A nanobody against the EIIA domain of a Bacillus subtilis PTS protein

The starting design was a 125-residue nanobody modelled against the EIIA type-1 domain of the beta-glucoside-specific PTS component EIIBCA from Bacillus subtilis. All structures and outcomes here were predicted by computation, not measured, and real binding may differ.

Target sequence: DGVFSAGVMGKGFAIEPEEGEVVSPVRGSVTTIFKTKHAIGITSDQGAEILIHIGLDTVKLEGQWFTAHIKEGDKVAPGDPLVSFDLEQIKAAGYDVITPVIVTN

Starting design: EVQLVESGGGLVQPGGSLTLSCAASGFTDEIAMNAWYRQAPGKKRELVAGIFRDGMTFYMDSVKGRFTISRDNAKNSVYLQMNSLRAEDTAVYYCATYELVEDEDGDPEFSLGLWGQGTLVTVSS

In silico complex, binder last:
Amino acid sequence: DGVFSAGVMGKGFAIEPEEGEVVSPVRGSVTTIFKTKHAIGITSDQGAEILIHIGLDTVKLEGQWFTAHIKEGDKVAPGDPLVSFDLEQIKAAGYDVITPVIVTN
Amino acid sequence: EVQLVESGGGLVQPGGSLTLSCAASGFTDEIAMNAWYRQAPGKKRELVAGIFRDGMTFYMDSVKGRFTISRDNAKNSVYLQMNSLRAEDTAVYYCATYELVEDEDGDPEFSLGLWGQGTLVTVSS
């Protein structure tokens, strides 16, 4: 279905990472670490399903320059590291690192 | 075919202002974010600002405090108000859409949808 249509996407905000690391914005559990590691799904303790998508269109990097520090099922708290990435190489390749954080449910 | 058409570019002196417009020939409800990019001659294209469907905005540091992105859903249009323009703002400005789509594994991706033809802004004394 159109779960990712604009009508399904809830509240969102964006983070501009200053360092090549994204941390959890919430206390919860990692529900998905995507194979290219550019995006992470977390379910918060309150039941919110959160997508953290590092950069825009960065799936095309096919995992290059991303390193995950968590796996599916891990418990996380605000500030816990999730994924590191080579900020300078990603920008040099023509991609942005602005990181949408979207509630998907 | 849905297309984005930018307008409002032109020649302006440093310290001046311009308003860019991006009109869609037919919007869909699938758009998760609208964005403005710019590309100066000989340089890589860079993100300038974005606006999510819920109205939340973000700006790159180079333009924060000077540029304002907005959207009028009734007119299928996105705007970029540019104030306090500097020579380094000289570029072709493009609007773009992003959609949050599922890949073949059912995983969501924040993917480029549409891309405009661009409008030139020249900031020169």

Numbering is sequential along each chain and follows no antibody scheme. In the binder's CDR3, F110 lay against target H53, L56 and P100, while its backbone hydrogen-bonded to target H53 and D57. Binder L100 and P108 covered target L51. In CDR2, F52, M56 and F58 rested on and around the target strand G12 to A14. Framework residues Y37 and L47 met target D96, and CDR1's M33 touched target L56.

1. The first candidate was E30V/R53V/D54T. Binder E30 had no stable partner, R53 grazed target M9, and D54 hydrogen-bonded to the backbone of target G12. The calculation showed no preference, so the starting design remained the baseline, the best design so far. The new side chains met target V3, A6 and M9, respectively, perhaps just offsetting the lost hydrogen bond.

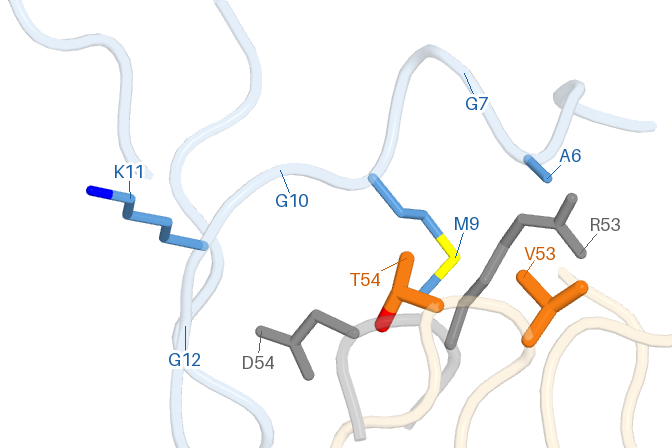
D54T and R53V near target A6, M9 and G12, with old side chains gray, new ones orange and target residues blue. Each close-up shows one of several predicted models, with close polar atoms joined by dashes; the discussion ignores those that don't recur across predictions.

2. In F58Y/E102V/E109N, the replaced F58 had touched target A14 and I98, E102 had brushed target V3, and E109 had leaned on target V59. This candidate was favored by the calculation and became the baseline. Binder Y58 lay against target E16 and I98, and V102 paired backbones with target G2. Binder N109 hydrogen-bonded to target D57 and the V59 backbone. A neutral amide plausibly suited this acidic loop better than a carboxylate, although no substitution was isolated.

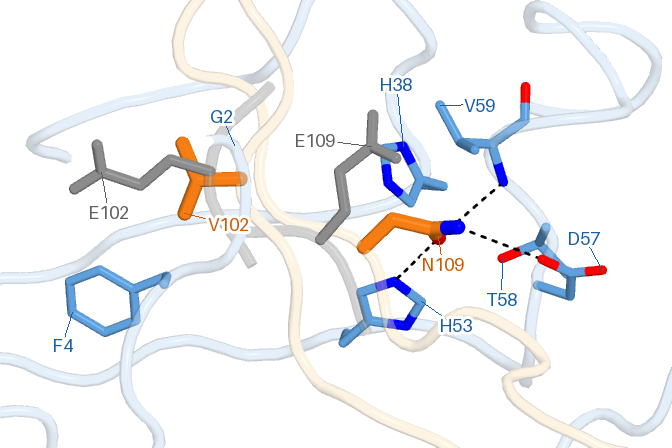
E109N and E102V with target G2, D57 and V59.

3. D54G/Y58K/F110I altered a residue skimming target K11 to F13, the tyrosine on target E16 and I98, and the ring on target H53, L56, P100 and I102. The calculation disfavored it. Binder K58 formed a salt bridge with target E16, and I110 kept most of the ring's contacts, but the binder shifted and its framework let go of target D96. The cost could not be assigned to one substitution.

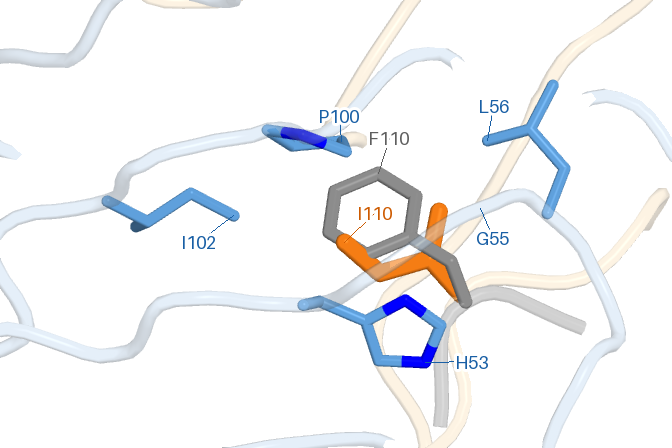
F110I among target H53, L56, P100 and I102.

4. D105W replaced a CDR3 aspartate that formed a salt bridge with target K35. It was neither favored nor disfavored, and was not kept. The tryptophan found no lasting partner, suggesting that the salt bridge contributed little.

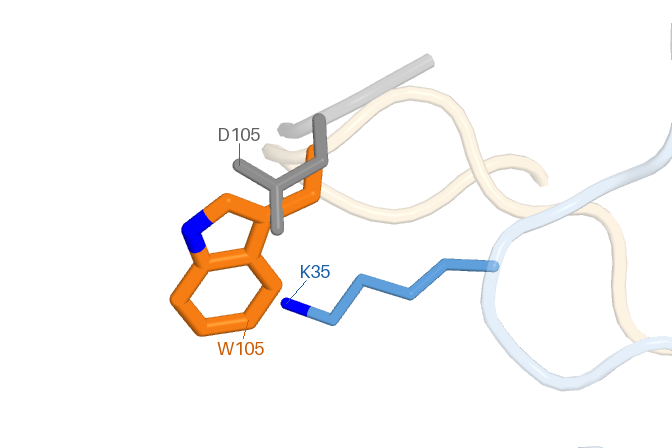
D105W beside target K35.

5. Next came M56G/N109D/L112N. Binder M56 had covered target F13 and A14, N109 had bonded to target D57 and V59, and the L112 backbone to target D57. The candidate came out level with the baseline, which stayed. Binder G56 made little contact, N112 kept the backbone bond, and D109 placed its negative charge near target D57. A shifted pose with new contacts elsewhere may have compensated.

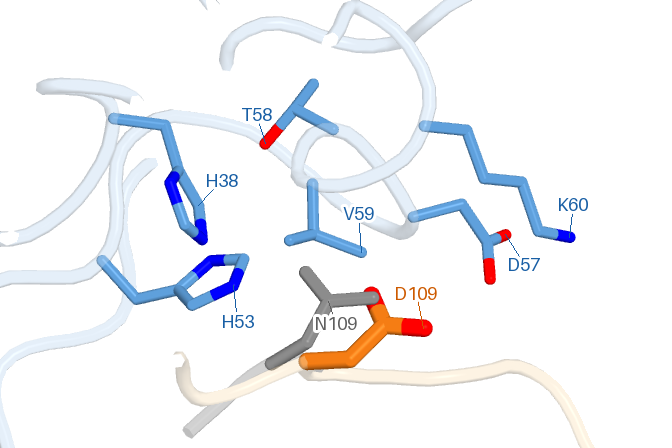
N109D with target H38, D57 and V59.

6. M56I/Y98W/V102H changed the same methionine, a tyrosine on target L56, and the valine paired with target G2. The calculation was indifferent, and the baseline stood. The larger binder W98 reached target A14, L56, I98 and P100, but the pose moved and the bonds to target G2 and D96 disappeared. Gains and losses apparently cancelled.

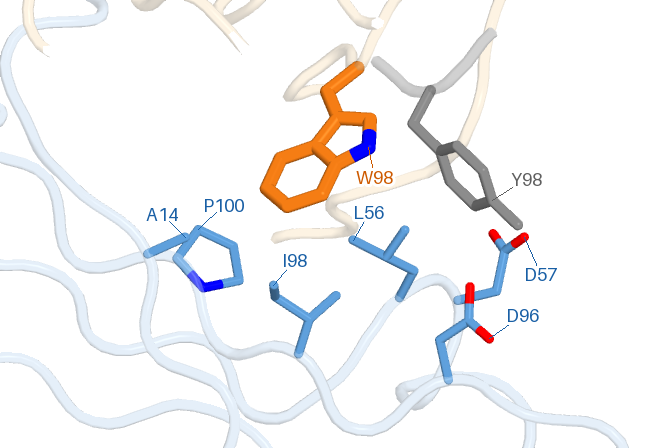
Y98W with target A14, L56, I98 and P100.

7. F110Y added a hydroxyl to the ring lying on target H53, L56, P100 and I102. Slightly favored by the calculation, it was carried forward. Binder Y110 kept both backbone hydrogen bonds but no longer touched target I102, while neighbouring N109 gained a bond to the backbone of target T58. A subtle reseating of CDR3 may explain the small gain.

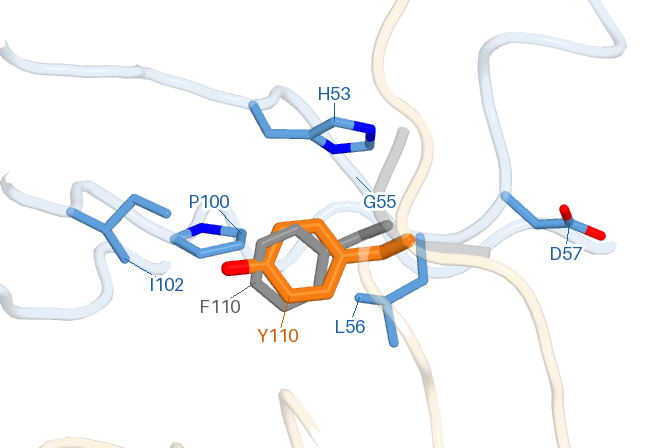
F110Y among target H53, L56, D57 and P100.

8. N109S shortened the side chain that bonded to target D57 and the backbones of T58 and V59. It was disfavored by the calculation. The serine bonded instead to target H38 and H53, and binder P108 lost its contacts with target H38 and A39. Serine was probably too short to reproduce the amide's network.

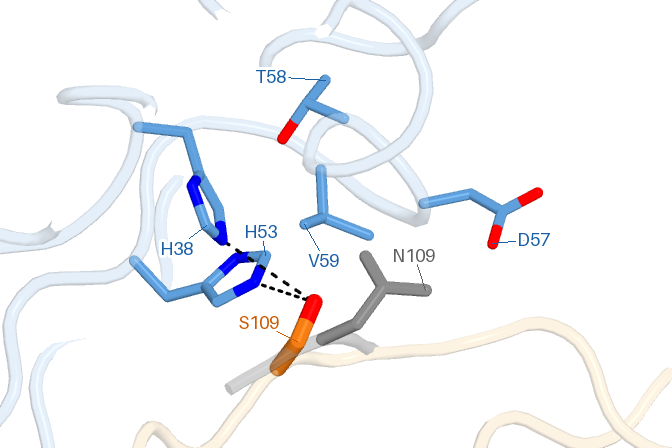
N109S with target H38, H53 and D57 to V59.

9. R53G removed a CDR2 side chain that had no consistent target contact. The calculation rated it much like the baseline, which was retained. Glycine made no contact either, so the arginine seemed dispensable.

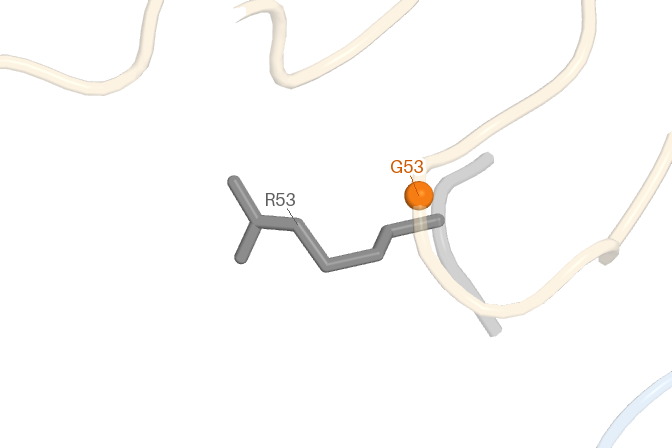
R53G, with no target residue near enough to draw.

10. N109M put a longer, nonpolar side chain in place of the amide bonded to target D57, T58 and V59. The calculation strongly disfavored this candidate. The binder could no longer be placed reliably, so no new contacts could be read. Methionine's inability to supply those hydrogen bonds was a likely cause.

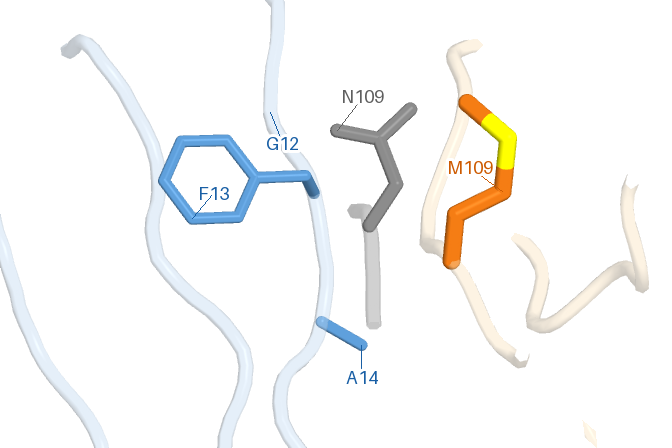
N109M near target G12, F13 and A14, with the old binder laid onto the new pose.

11. Y98V/N109S/S111Y changed the tyrosine on target L56, the asparagine on the target's D57 loop, and a serine that only brushed target D57. Neither favored nor disfavored, it left the baseline in place. In a shifted pose, binder V98 still touched target L56, S109 bonded to target H38, and Y111 lay on target V59 and K60. These and new CDR1 contacts may have offset the cost of serine seen in candidate 8.

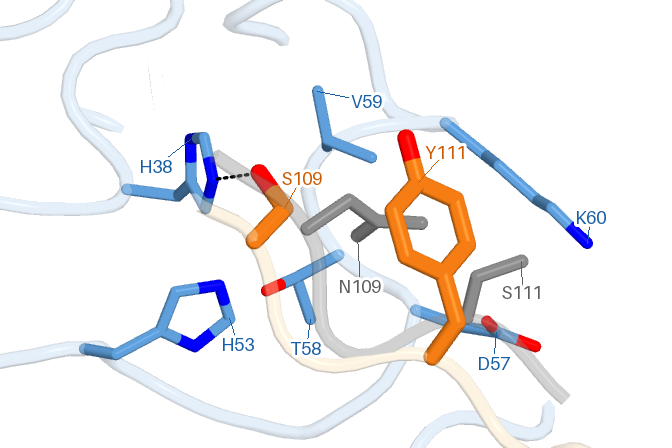
N109S and S111Y with target H38, D57, V59 and K60.

12. I31V trimmed one carbon from a CDR1 residue with no persistent target contact. The calculation favored it, and it joined the baseline. Valine had no steady partner either, so the contacts did not explain the gain.

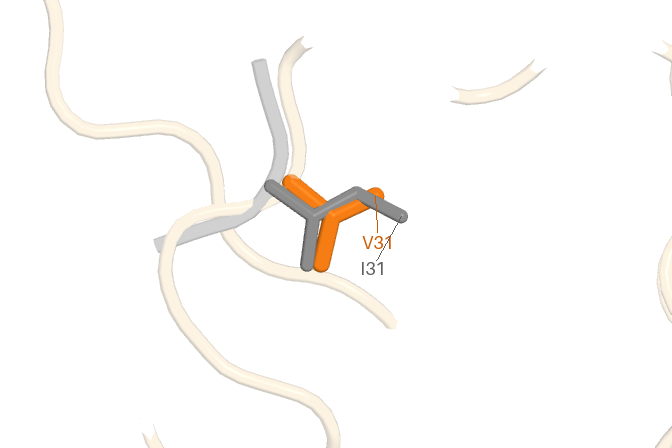
I31V, with no target residue within drawing distance.

13. N109D, now alone, put a carboxylate where the amide had bonded to target D57, T58 and V59. It was heavily disfavored by the calculation, and no dependable pose emerged. Aspartate matches asparagine in size, which pointed to repulsion from target D57 and the loss of a hydrogen-bond donor. Candidate 5 had tolerated it, but on an earlier baseline, with other substitutions and a shifted pose.

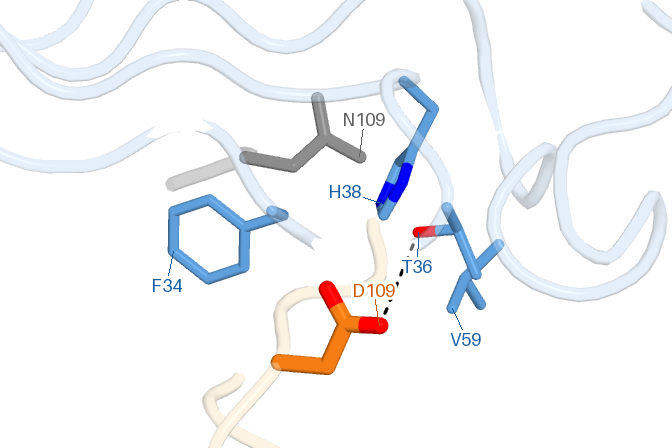
N109D near target F34, T36, H38 and V59, with the old binder laid onto the new pose.

14. D54G/Y58H/Y110I replaced the aspartate skimming target K11 and G12, the tyrosine on target E16 and I98, and the ring on target H53, L56 and P100. The calculation leaned neither way, and the baseline held. The pose shifted, with binder H58 hydrogen-bonding to target E16 and I110 keeping its backbone bonds but leaving target L56. The contrast with candidate 3 cast suspicion on lysine at binder position 58, though the baselines differed.

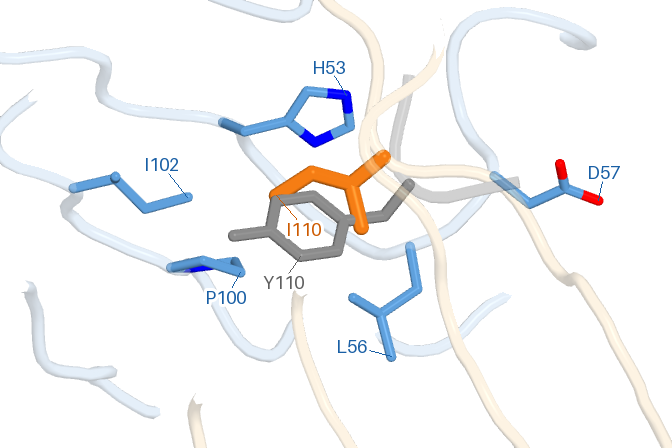
Y110I among target H53, L56, D57 and P100.

15. R53I made a binder position without regular target contact hydrophobic. It made no appreciable difference to the calculation and was not adopted. Isoleucine also found no partner, again suggesting a peripheral position.

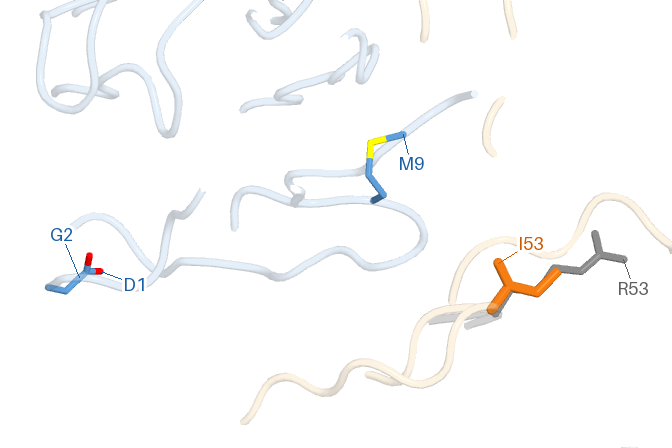
R53I with target D1, G2 and M9.

16. D54I placed a branched hydrocarbon where aspartate had lightly touched target K11 and G12. This was disfavored by the calculation. The binder took a different pose, with I54 against target A48 and N105. Glycine and threonine had been tolerated in some combinations, so the larger nonpolar group was a likelier cause than the lost charge.

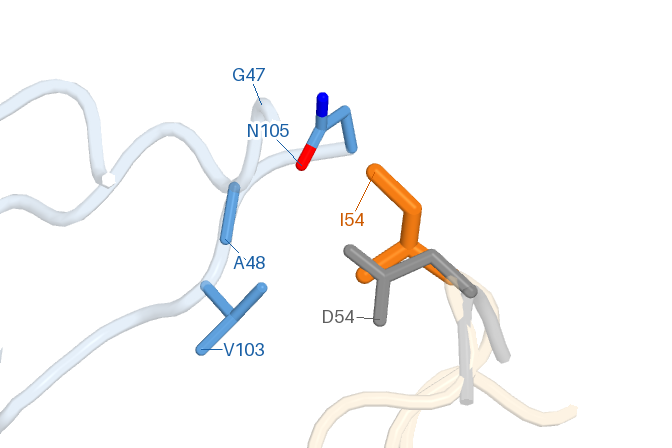
D54I near target A48 and N105, with the old binder laid onto the new pose.

The best design was candidate 12, carrying I31V/F58Y/E102V/E109N/F110Y. The calculation favored it over the start by a wide margin, although confidence in its predicted interface was only moderate.

Final design: EVQLVESGGGLVQPGGSLTLSCAASGFTDEVAMNAWYRQAPGKKRELVAGIFRDGMTYYMDSVKGRFTISRDNAKNSVYLQMNSLRAEDTAVYYCATYELVVDEDGDPNYSLGLWGQGTLVTVSS

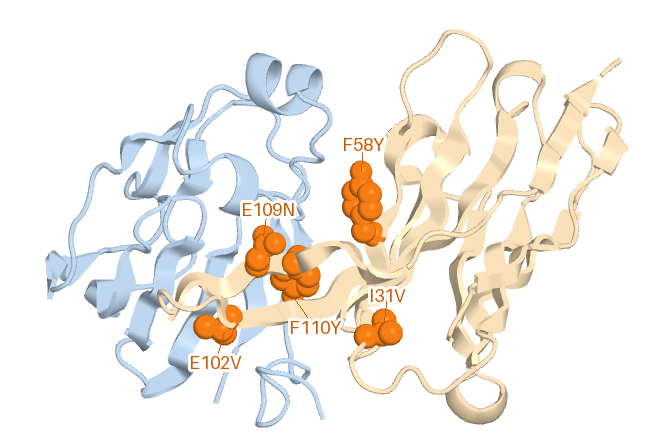
The final complex, with the target pale blue, the binder pale orange and side chains that differ from the start as orange spheres.

For this target, the predictions favored a CDR3 fastened to target H53 and the L56 to V59 loop. Binder position 109 was the most demanding one tested: it called for asparagine, a neutral amide able to bond to target D57 and the adjoining backbone. Position 110 supplied backbone hydrogen bonds and a bulky side chain over target H53 and P100, with tyrosine slightly ahead of phenylalanine.

Around this core, the favored design kept nonpolar or aromatic side chains: binder L100 and P108 on target L51, M33 and Y98 on target L56, F52 and M56 along target G12 to A14, and Y58 on target E16 and I98. It also kept framework Y37 and L47 on target D96, and had valine at binder position 31. Binder positions 53 and 105 tolerated the changes tried. The predictions argued against aspartate, methionine or serine as lone substitutions at 109, against isoleucine at 54 and, more tentatively, against lysine at 58.